The target is the protein component of ribonuclease P from Hyphomicrobiales, part of the enzyme that trims precursor tRNAs. The site spans helices, strands and loops, and is rich in arginine and lysine.

Target sequence: MKKQKQILRLRKRAEFLSVRNGEKRRGPLFLLEVRKRSEEESEAAKIGEKPRAGFTVTKKNGNAVIRNRIRRRLREAVRCHVGRDMAASTDYVIVAREQALTAPFSQLTAELSKRLKATDGRRDEKKRRTERPESGPVNGK

The starting design is a helical minibinder of 78 residues: DELENLSEEELEEAREQIVEDFILAVRNESLEDMEDVGNLVNYYGDLIDPAATYRRAFRRLSPRQRRTARRLIREMLQ

Nothing here is measured in a laboratory: the structures and all changes in binding are computed predictions. Each round mutates the template, meaning the best binder so far.

## Round 1

What happens with tryptophan in place of Gln17, phenylalanine in place of Asn39 and aspartate in place of Tyr43?

Result: Binding is predicted to weaken, so the template stays. In binder helix 1, Gln17 hydrogen-bonds to the target backbone at Val57 and Lys59. In helix 2, Asn39 rests on target Phe16, and Tyr43 on target Arg20 and Thr56. The variant cannot be placed reliably, so its contacts are unknown.

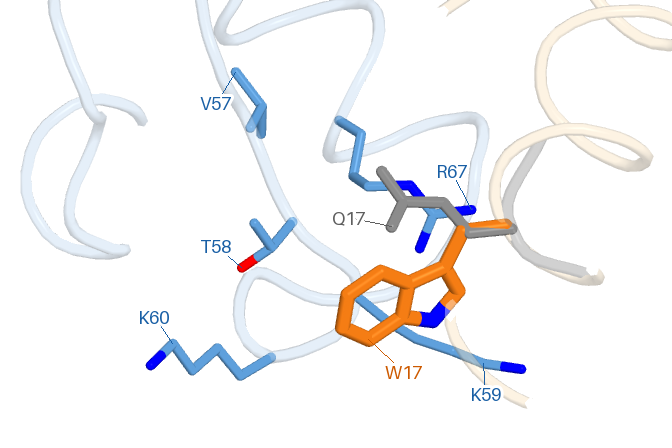
Tryptophan (orange) in place of Gln17 (gray), with target Val57, Lys59 and Arg67 in blue. Only one of the repeated predictions is pictured each time, with dashes for its possible hydrogen bonds; the discussion ignores those that don't recur across predictions.

## Round 2

How does the binder fare with glutamate in place of Gln17, methionine in place of Asp33 and serine in place of Leu40?

Result: The trio is predicted to strengthen binding and becomes the template. Glu17 trades glutamine's hydrogen bonds to the target backbone for a salt bridge with target Arg67. In helix 2, Leu40 only grazes target Val57, whereas the small, polar Ser40 hydrogen-bonds to target Thr56 and Arg71. Met33 lies against target Asn68, giving up salt bridges to Arg72 and Arg75. The new polar contacts may outweigh that loss.

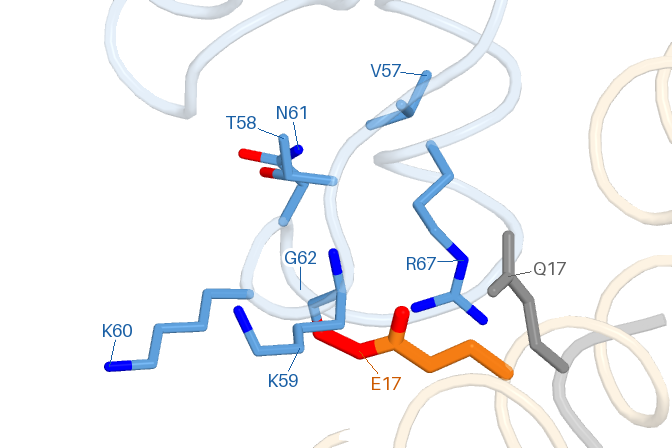
Glutamate in place of Gln17, with target Val57, Lys59 and Arg67.

## Round 3

What follows from glutamate in place of Asp21, leucine in place of Asn39 and phenylalanine in place of Tyr43?

Result: Predicted binding weakens sharply, and the mutations are dropped. Asp21, in helix 1, pairs with target Arg67 and Arg71, while Tyr43 hydrogen-bonds to target Glu33. A longer acid, a lost amide at 39 or a missing hydroxyl could each matter, but no dependable complex emerges to tell them apart.

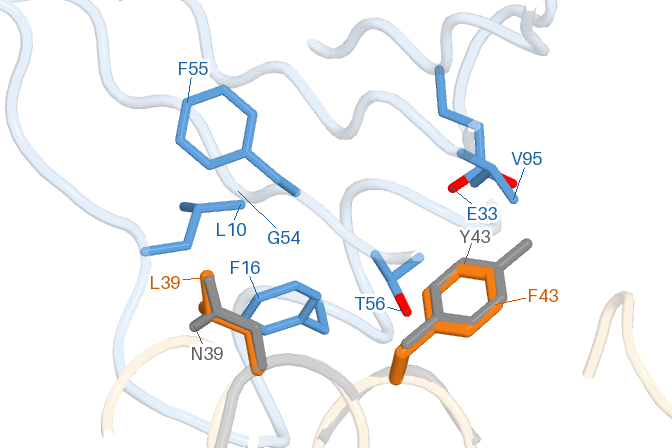
Phenylalanine in place of Tyr43 and leucine in place of Asn39, with target Phe16, Glu33 and Thr56.

## Round 4

What about tyrosine in place of Glu10, tyrosine in place of Glu32 and methionine in place of Asn42?

Result: This set is predicted to weaken binding greatly and is not kept. Binder Glu10 and Glu32 form salt bridges with target Lys59 and Arg75 respectively, which neutral tyrosines cannot do. Methionine also lacks the amide with which Asn42 bonds to the target backbone. The new contacts are uncertain.

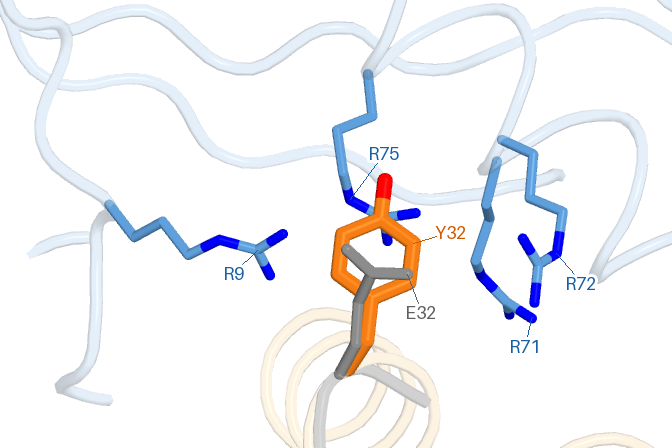
Tyrosine in place of Glu32, with target Arg72 and Arg75.

## Round 5

How does binding respond to tryptophan in place of Asp21, phenylalanine in place of Leu24 and aspartate in place of Tyr44?

Result: It is predicted to weaken severely, leaving the template unchanged. Tryptophan removes the charge facing target Arg67 and Arg71, and phenylalanine may crowd target Ala64 and Val65, where Leu24 of helix 1 sits. Tyr44 has only slight contact to lose. Without a reliable structure, these remain inferences.

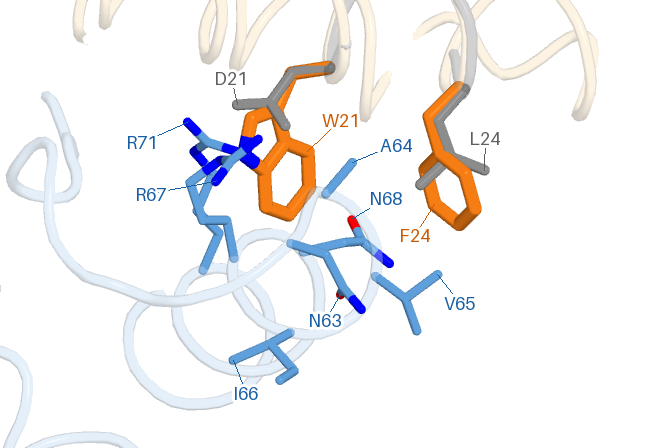
Tryptophan in place of Asp21 and phenylalanine in place of Leu24, with target Ala64, Val65 and Arg67.

## Round 6

What does aspartate in place of Asn42 do alone?

Result: The mutation is predicted to weaken binding greatly and is discarded. Late in helix 2, Asn42 hydrogen-bonds to the backbone of target Arg11 and nestles against Lys12, Arg13 and Phe16. Aspartate has nearly the same shape, but its side chain cannot donate a hydrogen bond, which may be why the variant finds no convincing fit.

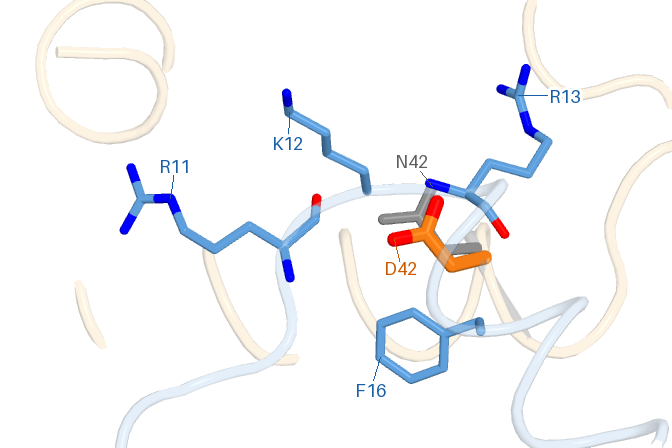
Aspartate in place of Asn42, with target Arg11, Lys12, Arg13 and Phe16.

## Round 7

And glutamine in place of Asn42?

Result: Again binding is predicted to weaken greatly, so Asn42 stays. Glutamine keeps the amide but adds a carbon, and the binder's placement becomes uncertain. The backbone of target Arg11 seems to need both the right group and the right reach.

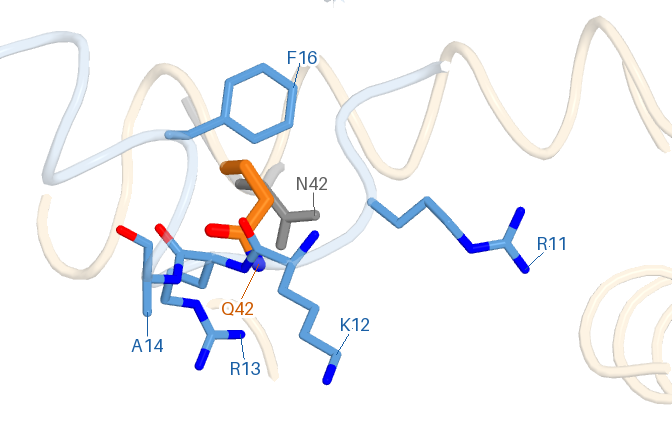
Glutamine in place of Asn42, with target Arg11, Arg13 and Phe16.

## Round 8

What comes of phenylalanine in place of Leu24, tyrosine in place of Asp36 and tryptophan in place of Met76?

Result: Much weaker binding is predicted, and the template holds. Asp36, in helix 2, pairs with target Arg9 and Arg75. Leu24 meets target Ala64 and Val65, and Met76, in helix 4, makes a backbone hydrogen bond with target Arg11. Lost charge or added bulk could be responsible, but the variant's contacts are unresolved.

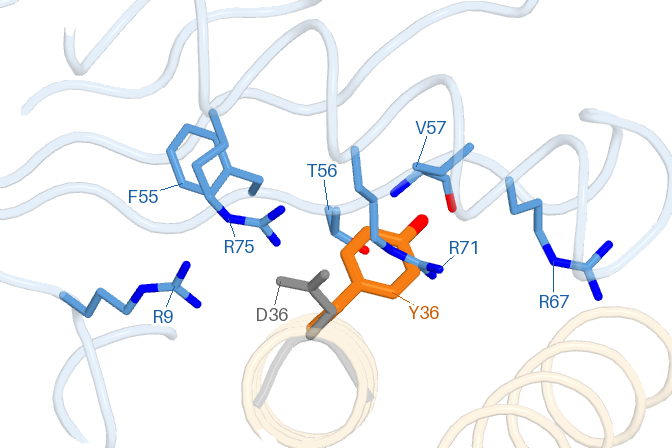
Tyrosine in place of Asp36, with target Arg9, Arg71 and Arg75.

## Round 9

What is the effect of aspartate in place of Met33?

Result: This reversal is predicted to strengthen binding and joins the template. Methionine merely leans on target Asn68, whereas aspartate hydrogen-bonds to it and restores salt bridges to target Arg72 and Arg75. An acid appears to suit this basic patch better. The gain in round 2 therefore probably comes from Glu17, Ser40 or both, showing that a helpful combination can hide a harmful mutation.

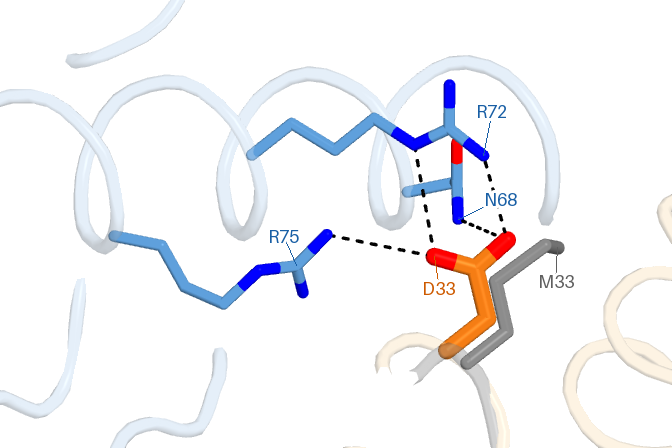
Aspartate in place of Met33, with target Asn68, Arg72 and Arg75.

## Round 10

What happens with methionine in place of Glu17, arginine in place of Leu24 and aspartate in place of Asn42?

Result: Together they are predicted to weaken binding sharply, and none is retained. Methionine cannot keep the salt bridge to target Arg67, and arginine brings positive charge toward an already positive surface. No trustworthy structure results, though round 6 suggests that Asp42 alone could account for the decline.

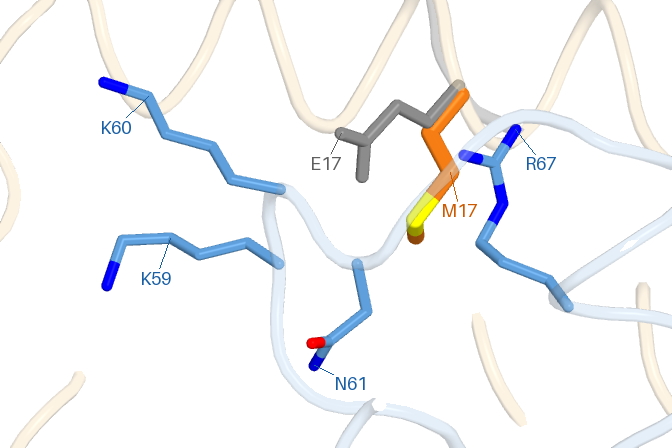
Methionine in place of Glu17, with target Lys59, Lys60 and Arg67.

## Round 11

How do glutamate in place of Leu3, tyrosine in place of Asp33 and glutamate in place of Asn39 fare?

Result: Predicted binding weakens steeply, so the template stands. Leu3, in a binder loop, touches target Arg20, and Asp33 holds the salt bridges regained earlier. Asn39 now hydrogen-bonds to target Arg9 and the backbone of Leu10 and Phe55. Any of these contacts may suffer, but the variant's position is too uncertain to say which.

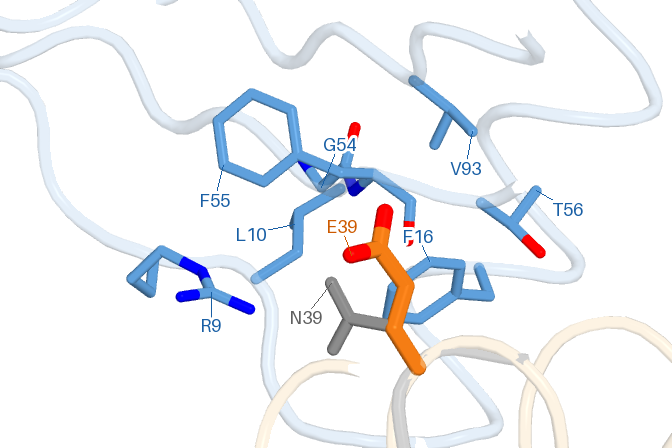
Glutamate in place of Asn39, with target Arg9, Leu10, Phe16 and Phe55.

## Round 12

What does glutamate in place of Tyr43 do?

Result: It is predicted to weaken binding greatly, and Tyr43 remains. The tyrosine covers target Phe16, Thr56, Val93 and Val95 and hydrogen-bonds to target Glu33. Glutamate yields no credible complex, plausibly because it removes the ring and puts a charge on a largely nonpolar patch beside another acid.

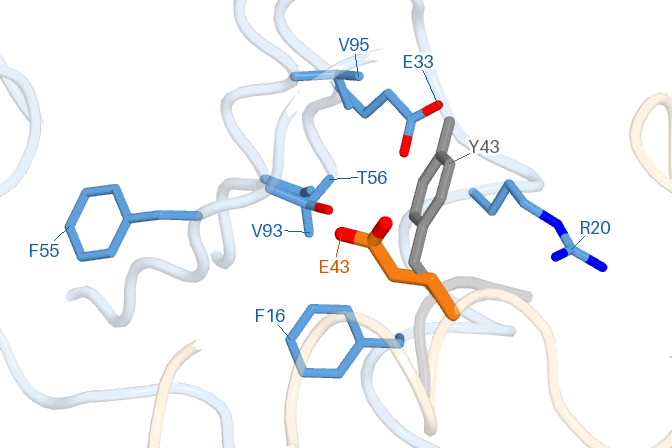
Glutamate in place of Tyr43, with target Phe16, Glu33, Val93 and Val95.

## Round 13

What about tryptophan in place of Glu20, histidine in place of Asp33 and tyrosine in place of Asp36?

Result: A large weakening of binding is predicted, and the set is dropped. Glu20, in helix 1, pairs with target Arg67, while the two aspartates engage target Arg9, Arg72 and Arg75. The new contacts are unknown, but swapping these acids for rings likely spoils the charge match.

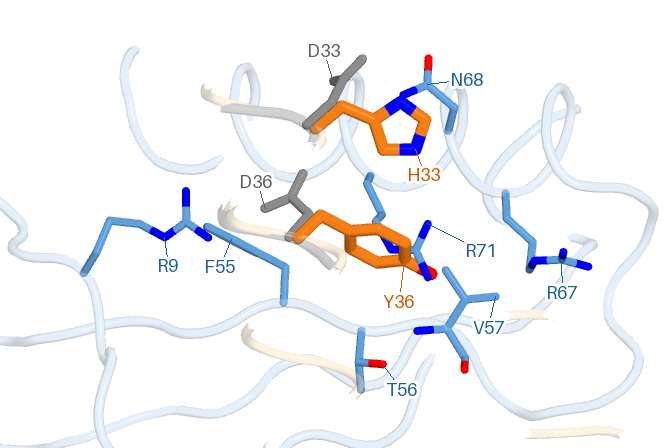
Tyrosine in place of Asp36 and histidine in place of Asp33, with target Arg9, Asn68 and Arg71.

## Round 14

What follows from tyrosine in place of Leu24, histidine in place of Glu32 and leucine in place of Asp33?

Result: The variant is predicted to bind far more weakly and is set aside. Glu32 only brushes target Arg75 in this template. Likelier causes are the loss of Asp33's salt bridges or a ring crowding target Ala64, Val65 and Asn68, though no firm structure confirms either.

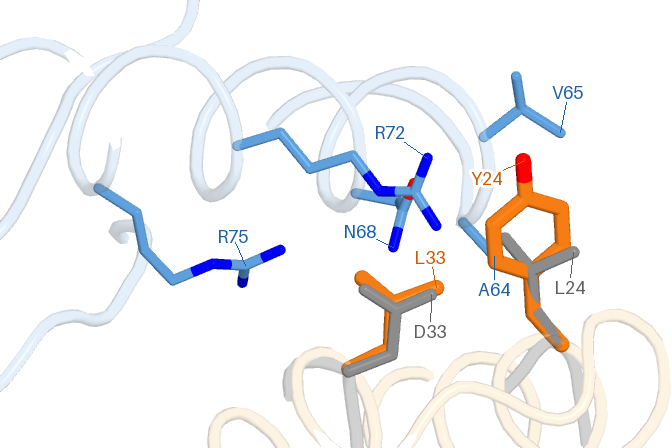
Tyrosine in place of Leu24 and leucine in place of Asp33, with target Ala64, Asn68 and Arg72.

## Round 15

How does glutamate in place of Asn39 fare by itself?

Result: Even alone, it is predicted to weaken binding severely, so the template is unchanged. An acid near target Arg9 looks attractive, but Asn39 lies close against the target backbone at Leu10 and Phe55. Glutamate gives no settled arrangement and may be too long for that space.

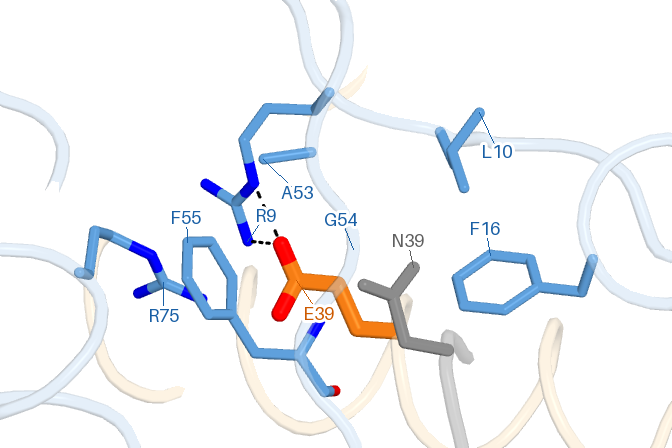
Glutamate in place of Asn39, with target Arg9, Leu10, Gly54 and Phe55.

## Round 16

What comes of tyrosine in place of Glu17, glutamine in place of Asp21 and tryptophan in place of Gly45?

Result: Binding is expected to weaken greatly, and nothing carries forward. Helix 1 loses both an acid paired with target Arg67 and one shared by Arg67 and Arg71. Gly45, in a loop skimming target Arg13, Leu17 and Arg20, gives way to the largest side chain. With no clear placement, the cause stays open.

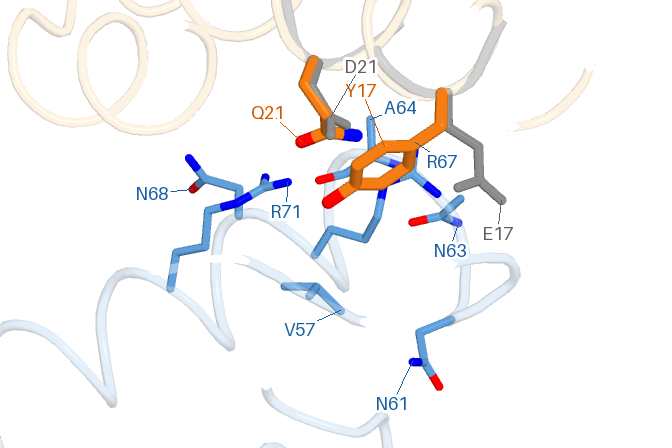
Tyrosine in place of Glu17 and glutamine in place of Asp21, with target Ala64, Arg67 and Arg71.

## Round 17

What is the effect of glutamine in place of Asp36?

Result: This single mutation is predicted to weaken binding sharply, so Asp36 stays. Glutamine is longer and neutral, and cannot reproduce the salt bridges to target Arg9 and Arg75. Its own contacts cannot be established, but polarity alone appears insufficient here.

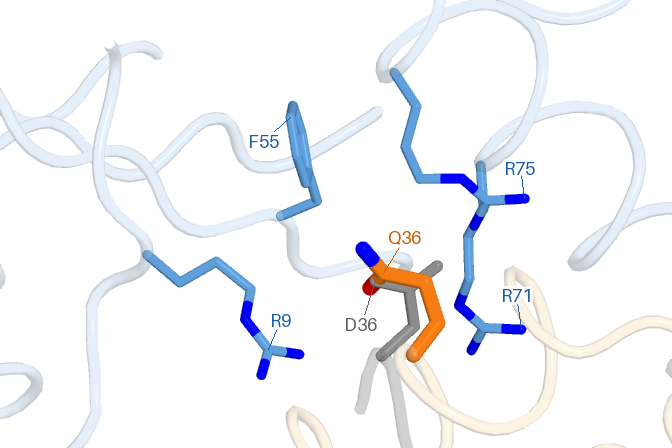
Glutamine in place of Asp36, with target Arg9, Arg71 and Arg75.

## Round 18

What happens with leucine in place of Met34, aspartate in place of Asn39 and glutamate in place of Leu77?

Result: The combination is predicted to strengthen binding and becomes the template. Asp39 turns the hydrogen bond with target Arg9 into a salt bridge. It keeps contact with target Phe16 and the Phe55 backbone, adds Gly54 and loses the bond to Leu10. Set beside round 15, this suggests that an acid fits if it is short. Binder positions 34 (helix 2) and 77 (helix 4) have no lasting target contact before or after, but they may act indirectly, so the gain cannot be assigned to Asp39 alone.

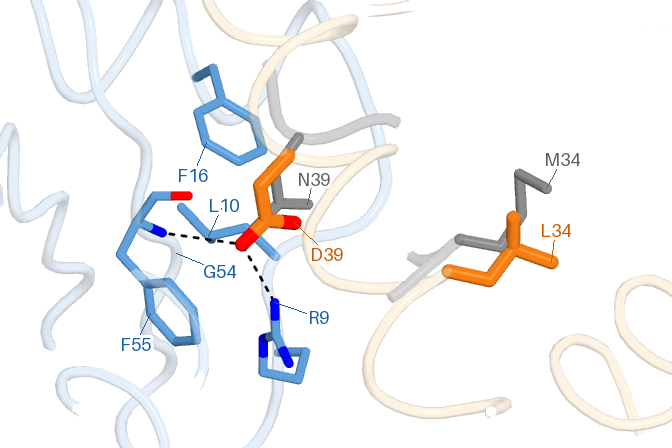
Aspartate in place of Asn39 and leucine in place of Met34, with target Arg9, Phe16, Gly54 and Phe55.

## What does this target want from a binder?

The best design comes from round 18 and is predicted to bind far more strongly than the start, with a confidently modelled interface. It carries the new residues Glu17, Leu34, Asp39, Ser40 and Glu77.

Final sequence: DELENLSEEELEEAREEIVEDFILAVRNESLEDLEDVGDSVNYYGDLIDPAATYRRAFRRLSPRQRRTARRLIREMEQ

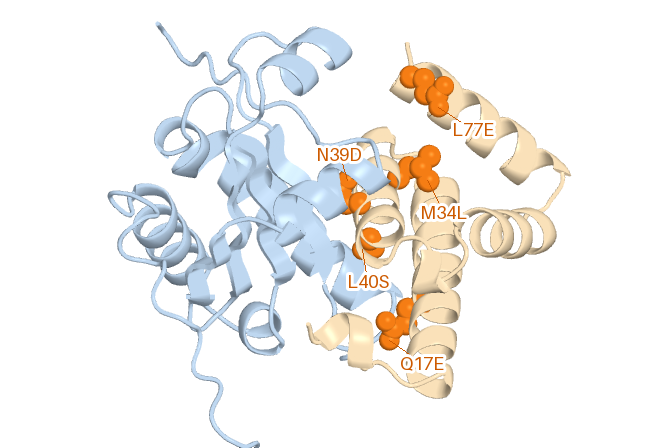
The final complex, with the target pale blue, the binder pale orange and side chains that differ from the start as orange spheres.

The predictions favor acids along two binder helices, facing the target's arginines. On helix 1, Glu17, Glu20 and Asp21 gather around target Arg67, with Asp21 also reaching Arg71. On helix 2, Glu32, Asp33, Asp36 and Asp39 between them engage target Arg9, Arg75 and Arg79. Single mutations support the aspartates at 33 and 36 most directly.

Uncharged binder residues complete the modelled fit: Leu24 against target Ala64 and Val65, a small hydroxyl at Ser40 for target Thr56 and Arg71, a short amide at Asn42 for the target backbone, and the Tyr43 ring on the nonpolar patch.

The predictions disfavor lengthening positions 39 or 42 and placing acids at 42 or 43, despite the target's positive charge. Bulky rings in place of Leu24 or the interface acids also fare poorly, although these appear only in combinations.